# Shaping a helical minibinder against KhpA

The target is the bacterial RNA-binding protein KhpA: MNSQTPTVDIEVLKNILTNLVTVPESVEITRDVDELGVQLSVKVNAVDMGLVIGRNGGMAKAIKTVMTAIGMAHKMRIRVQILEPDGSTKFGEDEQPQSNARSFSKPTPPPTSDFDEFALN

The starting minibinder: SPDEEEEERVRALEIIAELVPRYIKDKDYEALMKKKEEAAGGLMPKAARLFRILFSFILRILEEEEAEEEARRQ

Backbone model:
Amino acid sequence: MNSQTPTVDIEVLKNILTNLVTVPESVEITRDVDELGVQLSVKVNAVDMGLVIGRNGGMAKAIKTVMTAIGMAHKMRIRVQILEPDGSTKFGEDEQPQSNARSFSKPTPPPTSDFDEFALN
Amino acid sequence: SPDEEEEERVRALEIIAELVPRYIKDKDYEALMKKKEEAAGGLMPKAARLFRILFSFILRILEEEEAEEEARRQ
């Protein structure tokens, strides 16, 4: 019993990525099938991580949403995981960091306990 | 601006994700092609090009797979 499963999931995801990134020859997709469905693990060149993740992760989310729609067409659960350039799965922990921009991000004011008291302004 | 282009590309992918299930459910190519053109016209040129490239590719693959499945069904 072989799963004549088409590699359409890889083909679609590869096509999306190669049209987004600046180094398409570095795009690698690994496909694993388990009891939960299909997992597609993606590596791109480090210079392209920002493009693939997007501001606030919005591009990654959009890519995953397209792949979910493809999975529905094939009655498969397709999960997409974007790997760090070193192969780790913990992207977003960050390599940069920290808020150097102290004056731009204002801190939260100290909390007042009883919410109604602010009306004394 | 670069941020607006990124947002438009995200928008293009989101539209694709909305349209693909409609194609699968309805199989109405003419209506889908009209929606494709309407969506592309609402995008900036680079995002519209990306949208057309990706959407056409996806539809072609889905169509080819459906034809293979039909031929194999026996």

Nothing here is measured experimentally: all structures and effects on binding are computational predictions.

## The faces of the first and third helices

The first mutant combines E6N, L54Y and I61D. Binder E6 touches target G54 and hydrogen-bonds to the backbone of R55, L54 lies against target N15, I16 and N19, and I61 meets target V8. Predicted affinity falls sharply, and no reliable bound arrangement emerges. Crowding by tyrosine or a charge beside V8 could be responsible, but the replacements cannot be judged separately.

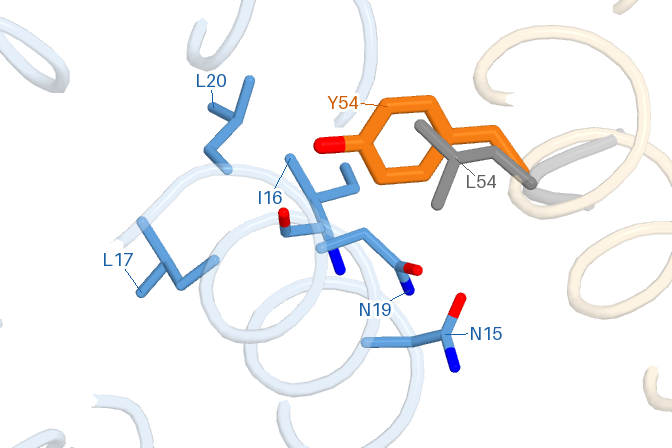
L54Y overlaid on the template's pose near target N15, I16 and N19, with the old side chain gray, the new one orange and target residues blue. Dashes in these pictures mark polar contacts in a single prediction; a bond that most other predictions lack is treated as absent in the text.

The starting design remains the template, the best design so far, and receives L13W and L50S. Binder L13 rests on target A62, I63 and V66, while L50 touches target N19. The pair is predicted to impair binding severely. The binder finds no convincing placement, perhaps because tryptophan is too bulky for the leucine's site and serine too short to cover N19.

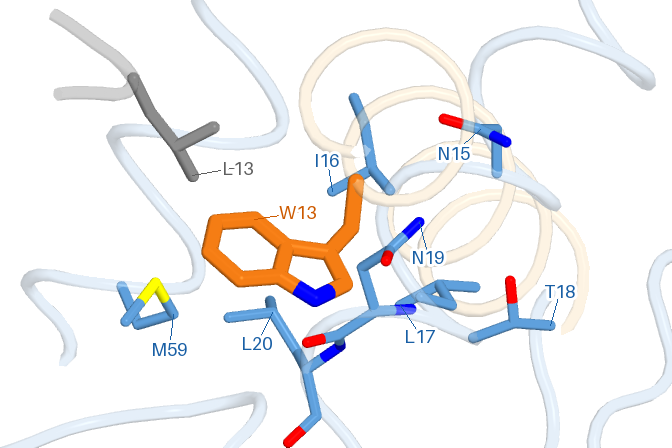
L13W overlaid on the template's pose near target I16, L20 and M59.

Next come I16R, A17V and L54N. Binder I16 contacts target V66, A17 sits against target T65 and V66, and L54 covers target N15, I16 and N19. The predicted effect is strongly negative, leaving the position of the binder uncertain. Arginine and asparagine probably bring polar groups to surfaces better served by hydrocarbon, and valine may crowd the alanine's site.

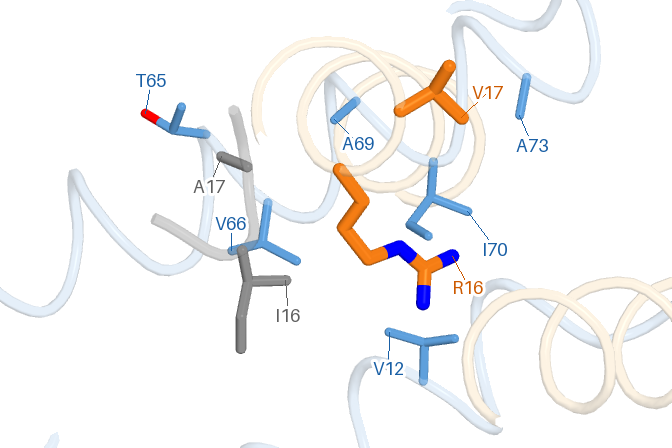
A17V and I16R overlaid on the template's pose near target T65, V66 and A69.

L54K changes the same leucine, together with L62F at a binder residue that only grazes target A73 and H74. Predicted affinity decreases greatly. Neither new residue holds a contact, and the binder shifts, with P21, L50 and I58 losing target A69, N19 and V12, respectively. The cost of burying lysine's charge is a plausible cause, although the phenylalanine may contribute.

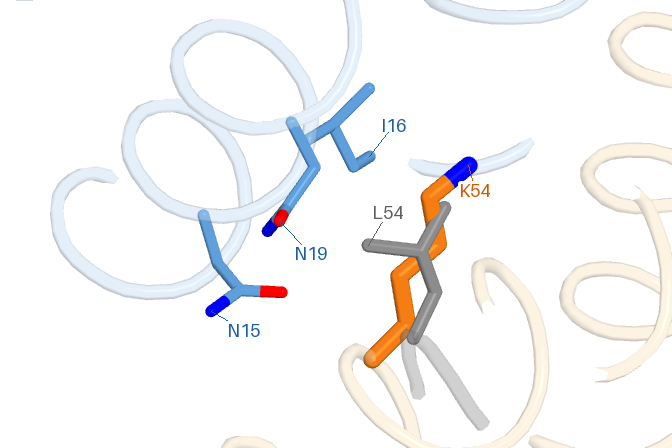
L54K beside target N15, I16 and N19.

P21L replaces a binder proline lying on target A69, and L54V shortens the leucine over target N15, I16 and N19. This mutant is predicted to improve binding and becomes the template. L21 reaches target M72 as well as A69, V54 keeps only target I16, and binder I53 now meets target N19. Leucine generally suits a helix better than proline, and a compact valine may let the third helix settle closer, but either replacement could supply the gain.

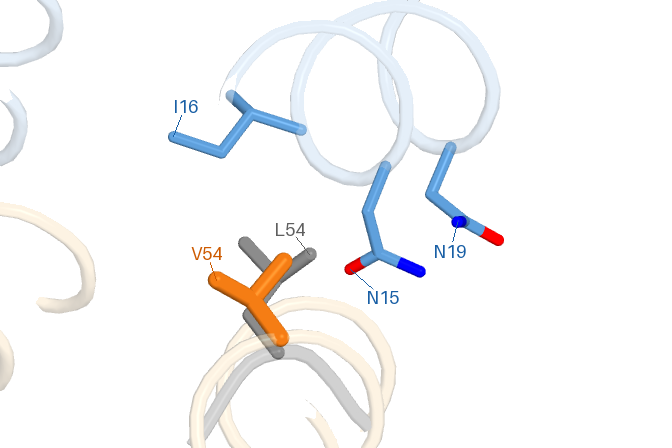
L54V beside target N15, I16 and N19.

## Around the central hydrophobic patch

The new template receives L21F, L50H and I53V. Binder L21 covers target A69 and M72, while L50 and I53 both touch target N19. Predicted affinity drops steeply. F21 preserves the leucine's contacts, but H50 has no lasting partner and V53 merely brushes target N15. Uncovering N19 therefore seems a likelier explanation than the change at 21.

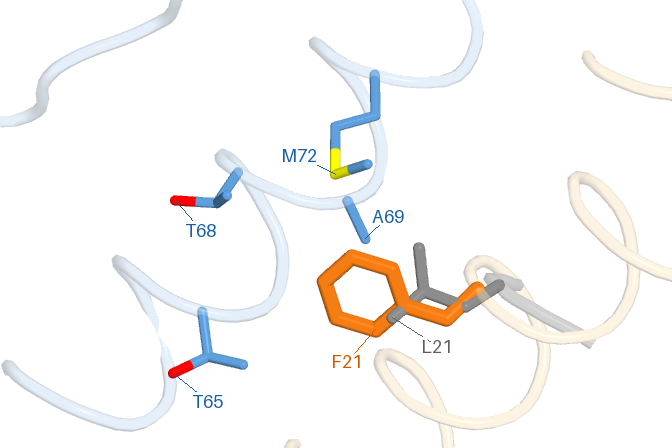
L21F near target A69 and M72.

R9E reverses the charge of a binder residue that skims target L20, L51 and M59, while K46R alters one with no persistent target contact. Predicted affinity is essentially unchanged, and the template stays. E9 still skims L20 and M59, and R46 remains unengaged. Both positions appear peripheral enough to tolerate these replacements.

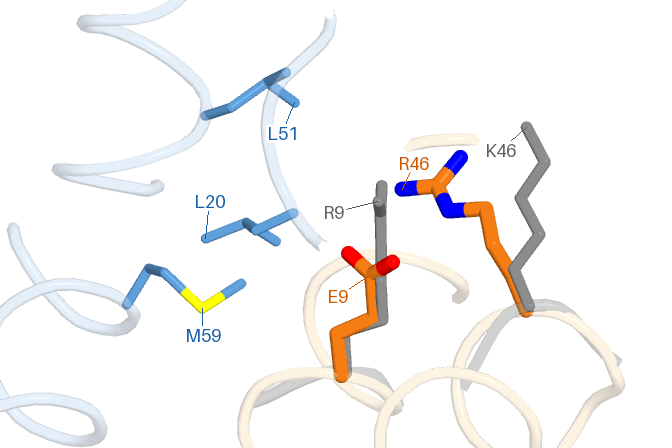
R9E and K46R, shown with target L20, L51 and M59.

Binder I58 bridges target V12 and I70, and L62 lightly touches target A73. With I58M and L62Y, the predicted effect is large and negative. M58 keeps I70 but loses V12, while Y62 presses more fully on A73. Flexible methionine may fill the site less well than branched isoleucine. Alternatively, a ring at 62 may fit poorly, since the L62F mutant also fares badly.

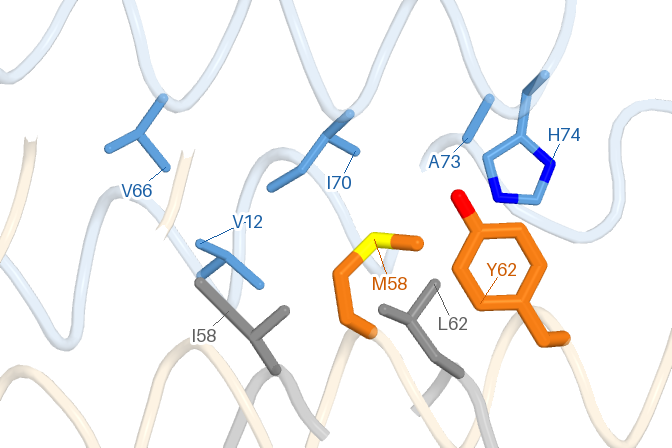
I58M and L62Y near target V12, I70 and A73.

L13Q and L50F follow. In this template, binder L13 nestles among target I16, A62, I63 and V66, and L50 lies on target N19. Predicted affinity decreases drastically, and the model yields no dependable complex. Glutamine is close to leucine in size, but its amide would probably lack hydrogen-bond partners in this nonpolar site. The ring at 50 may add to the damage.

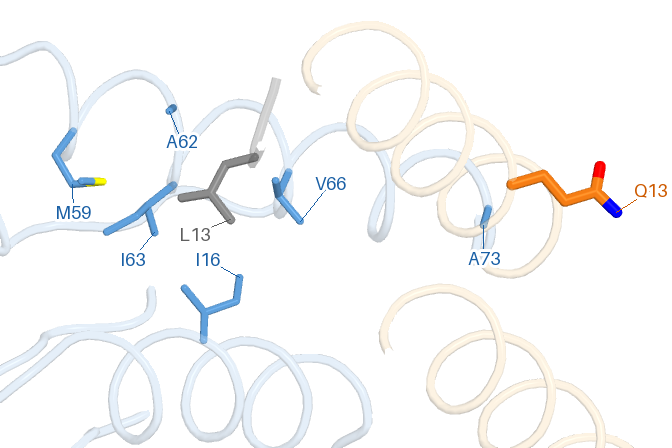
L13Q overlaid on the template's pose among target I16, A62, I63 and V66.

V20A, I24F and E65D change binder residues that contact, respectively, target A69, the M72 and A73 pair, and H74, the last through a hydrogen bond. The combination is predicted to impair binding. A20 no longer reaches the target, F24 retains only A73, and binder I16 loses target V66. Because D65 keeps the bond to H74, poorer packing along the first helix is the more likely cause.

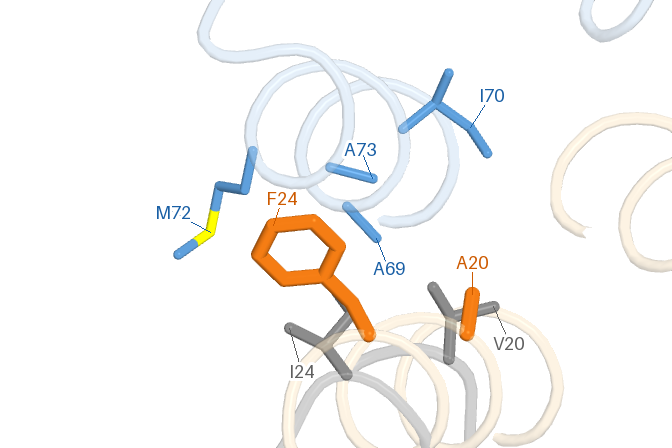
I24F and V20A near target A69, M72 and A73.

L13D alters the binder leucine among target I16, A62, I63 and V66, while E65Q neutralizes the glutamate bonded to target H74. Predicted affinity falls a long way, with no trustworthy docking geometry. Aspartate is the stronger suspect, since moving a carboxylate from water into a hydrophobic site is costly, whereas glutamine can still form hydrogen bonds.

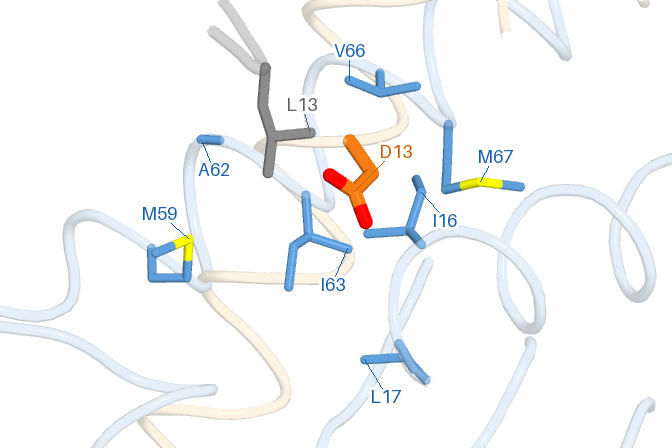
L13D overlaid on the template's pose among target I16, A62, I63 and V66.

## The flanks and the helix ends

E14M, I53Y and E65F replace a binder glutamate grazing target A62, the isoleucine on target N19 and the hydrogen-bond partner of target H74. The predicted effect is neutral, so the template is retained. M14 lies against target A62 and T65, Y53 keeps N19, and F65 touches H74 without the hydrogen bond, while binder L13 loses target I63. Gains and losses may cancel, or the bond to H74 may contribute little.

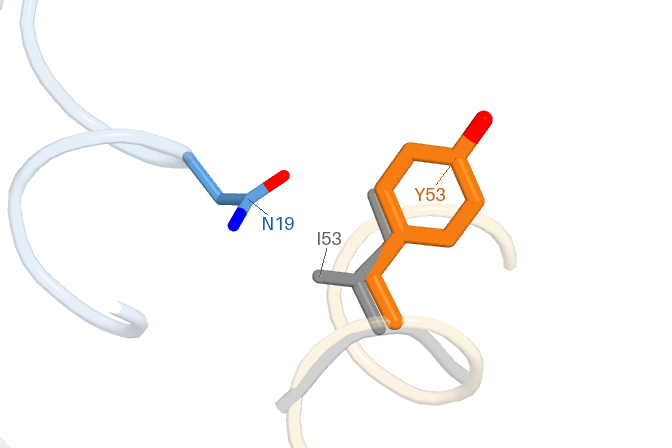
I53Y beside target N19, with the template overlaid on the mutant's pose.

R9H, at the binder arginine skimming target L20, L51 and M59, is paired with L13Q in the site formed by target I16, A62, I63 and V66. The mutant is predicted to impair binding heavily, and its placement is unresolved. Position 9 tolerates glutamate, whereas every mutant lacking L13 loses a credible pose, so suspicion rests mainly on the glutamine.

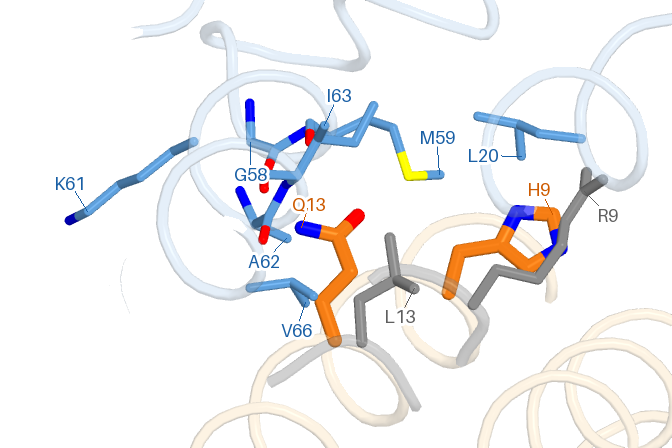
L13Q and R9H overlaid on the template's pose near target L20, M59, A62 and V66.

L21Q, I53R and L62K introduce polar side chains where the binder touches target A69 and M72, touches N19, and grazes A73, respectively. Predicted affinity holds about level, and the template is kept. Q21 retains A69 but not M72, R53 stays on N19, and K62 still grazes A73. These long side chains can probably pack through their carbon stems while leaving their polar tips in water.

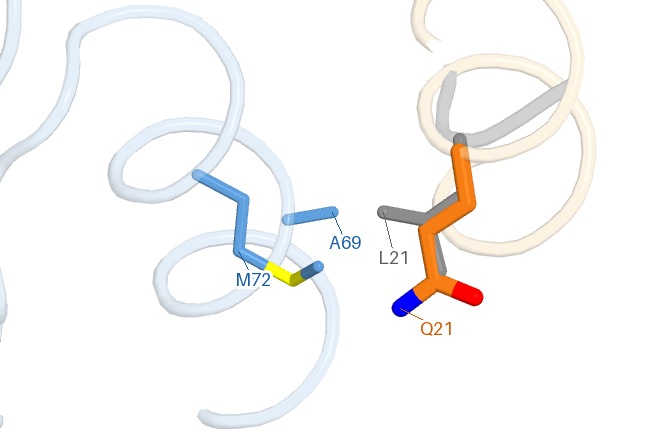
L21Q beside target A69 and M72.

I16V trims the binder residue on target V66, accompanied by G42R and E66D at binder positions with no stable target contact. Predicted affinity rises, and this mutant takes over as the template. V16 still meets V66, R42 and D66 stay unengaged, and binder L13 loses target I63 and V66. These contacts do not explain the gain. Replacing glycine might stabilize the second helix, but that replacement is not tested alone.

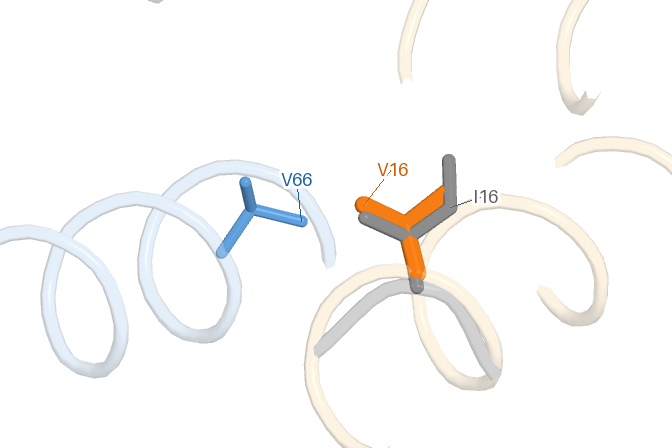
I16V beside target V66, with the previous template overlaid on the mutant's pose.

On this template, D3E lengthens a binder aspartate that forms a salt bridge with target R55, and E8S changes a binder residue without a regular target partner. Predicted affinity increases, and both replacements are carried forward. E3 touches R55 without the salt bridge, S8 stays clear of the target, and binder L13 regains target I63. A small reseating of the first helix may account for the benefit, though its source is uncertain.

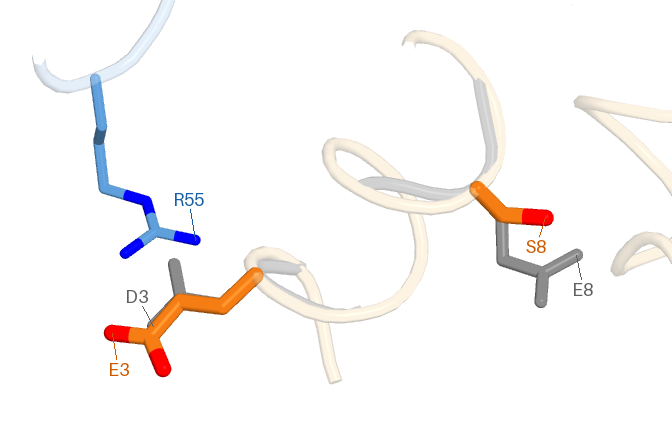
D3E and E8S, shown with target R55.

E7A removes a binder charge that makes no sustained target contact, while V20I and I24L alter the binder residues on target A69 and A73. Predicted affinity hardly moves, and the replacements are not adopted. A7 remains unengaged, I20 keeps A69, and L24 touches target M72 as well as A73. This stretch seems to accept similar aliphatic side chains about equally.

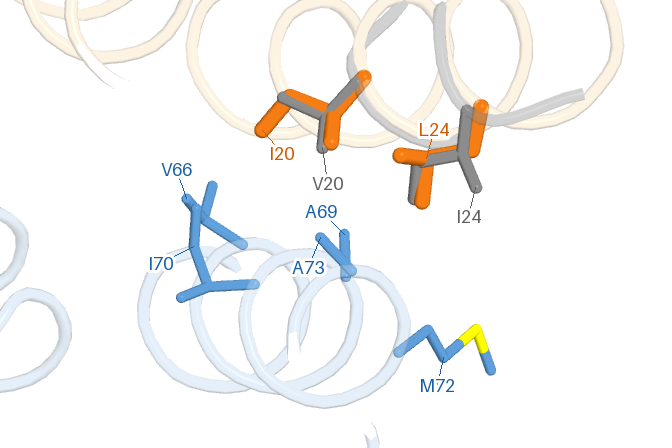
I24L and V20I near target A69, M72 and A73.

## What KhpA asks of a binder

The best design carries D3E, E8S, I16V, P21L, G42R, L54V and E66D. Its interface is confidently modelled, and its predicted binding is much better than that of the starting design.

Its sequence: SPEEEEESRVRALEIVAELVLRYIKDKDYEALMKKKEEAAGRLMPKAARLFRIVFSFILRILEEEDAEEEARRQ

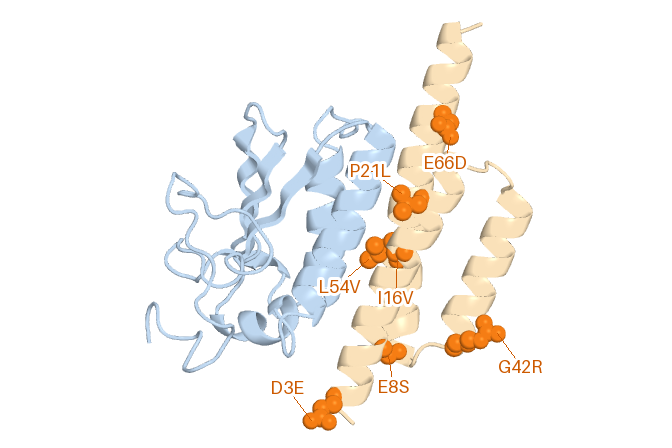
The whole final complex, with the target pale blue, the binder pale orange and side chains that differ from the start as orange spheres.

The predictions favor two helices presenting mostly small and medium nonpolar side chains. On the binder's first helix, L13 appears central, fitting against target I16, A62 and I63. Binder V10 covers target G58 and M59, V16 and A17 meet target V66, and V20, L21 and I24 follow target A69, M72 and A73. On the third helix, the favored pattern is valine at 54 against target I16, isoleucine at 58 across target V12 and I70, and leucine at 50 on target N19. Binder F57 covers target E11, V12 and N15, and I61 meets target V8.

Polar contacts lie at the ends. Binder E6 forms a salt bridge and a backbone hydrogen bond with target R55, while the bond from binder E65 to target H74 seems replaceable. Long polar side chains are tolerated at binder positions 21, 53 and 62.

The predictions argue against polar, charged or bulky aromatic residues at binder positions 13 and 54. They also suggest caution over replacing L50 or I58, shrinking V20, or placing arginine at 16 or a ring at 62. Since every mutant combines replacements, these preferences are inferences, best supported at 13 and 54.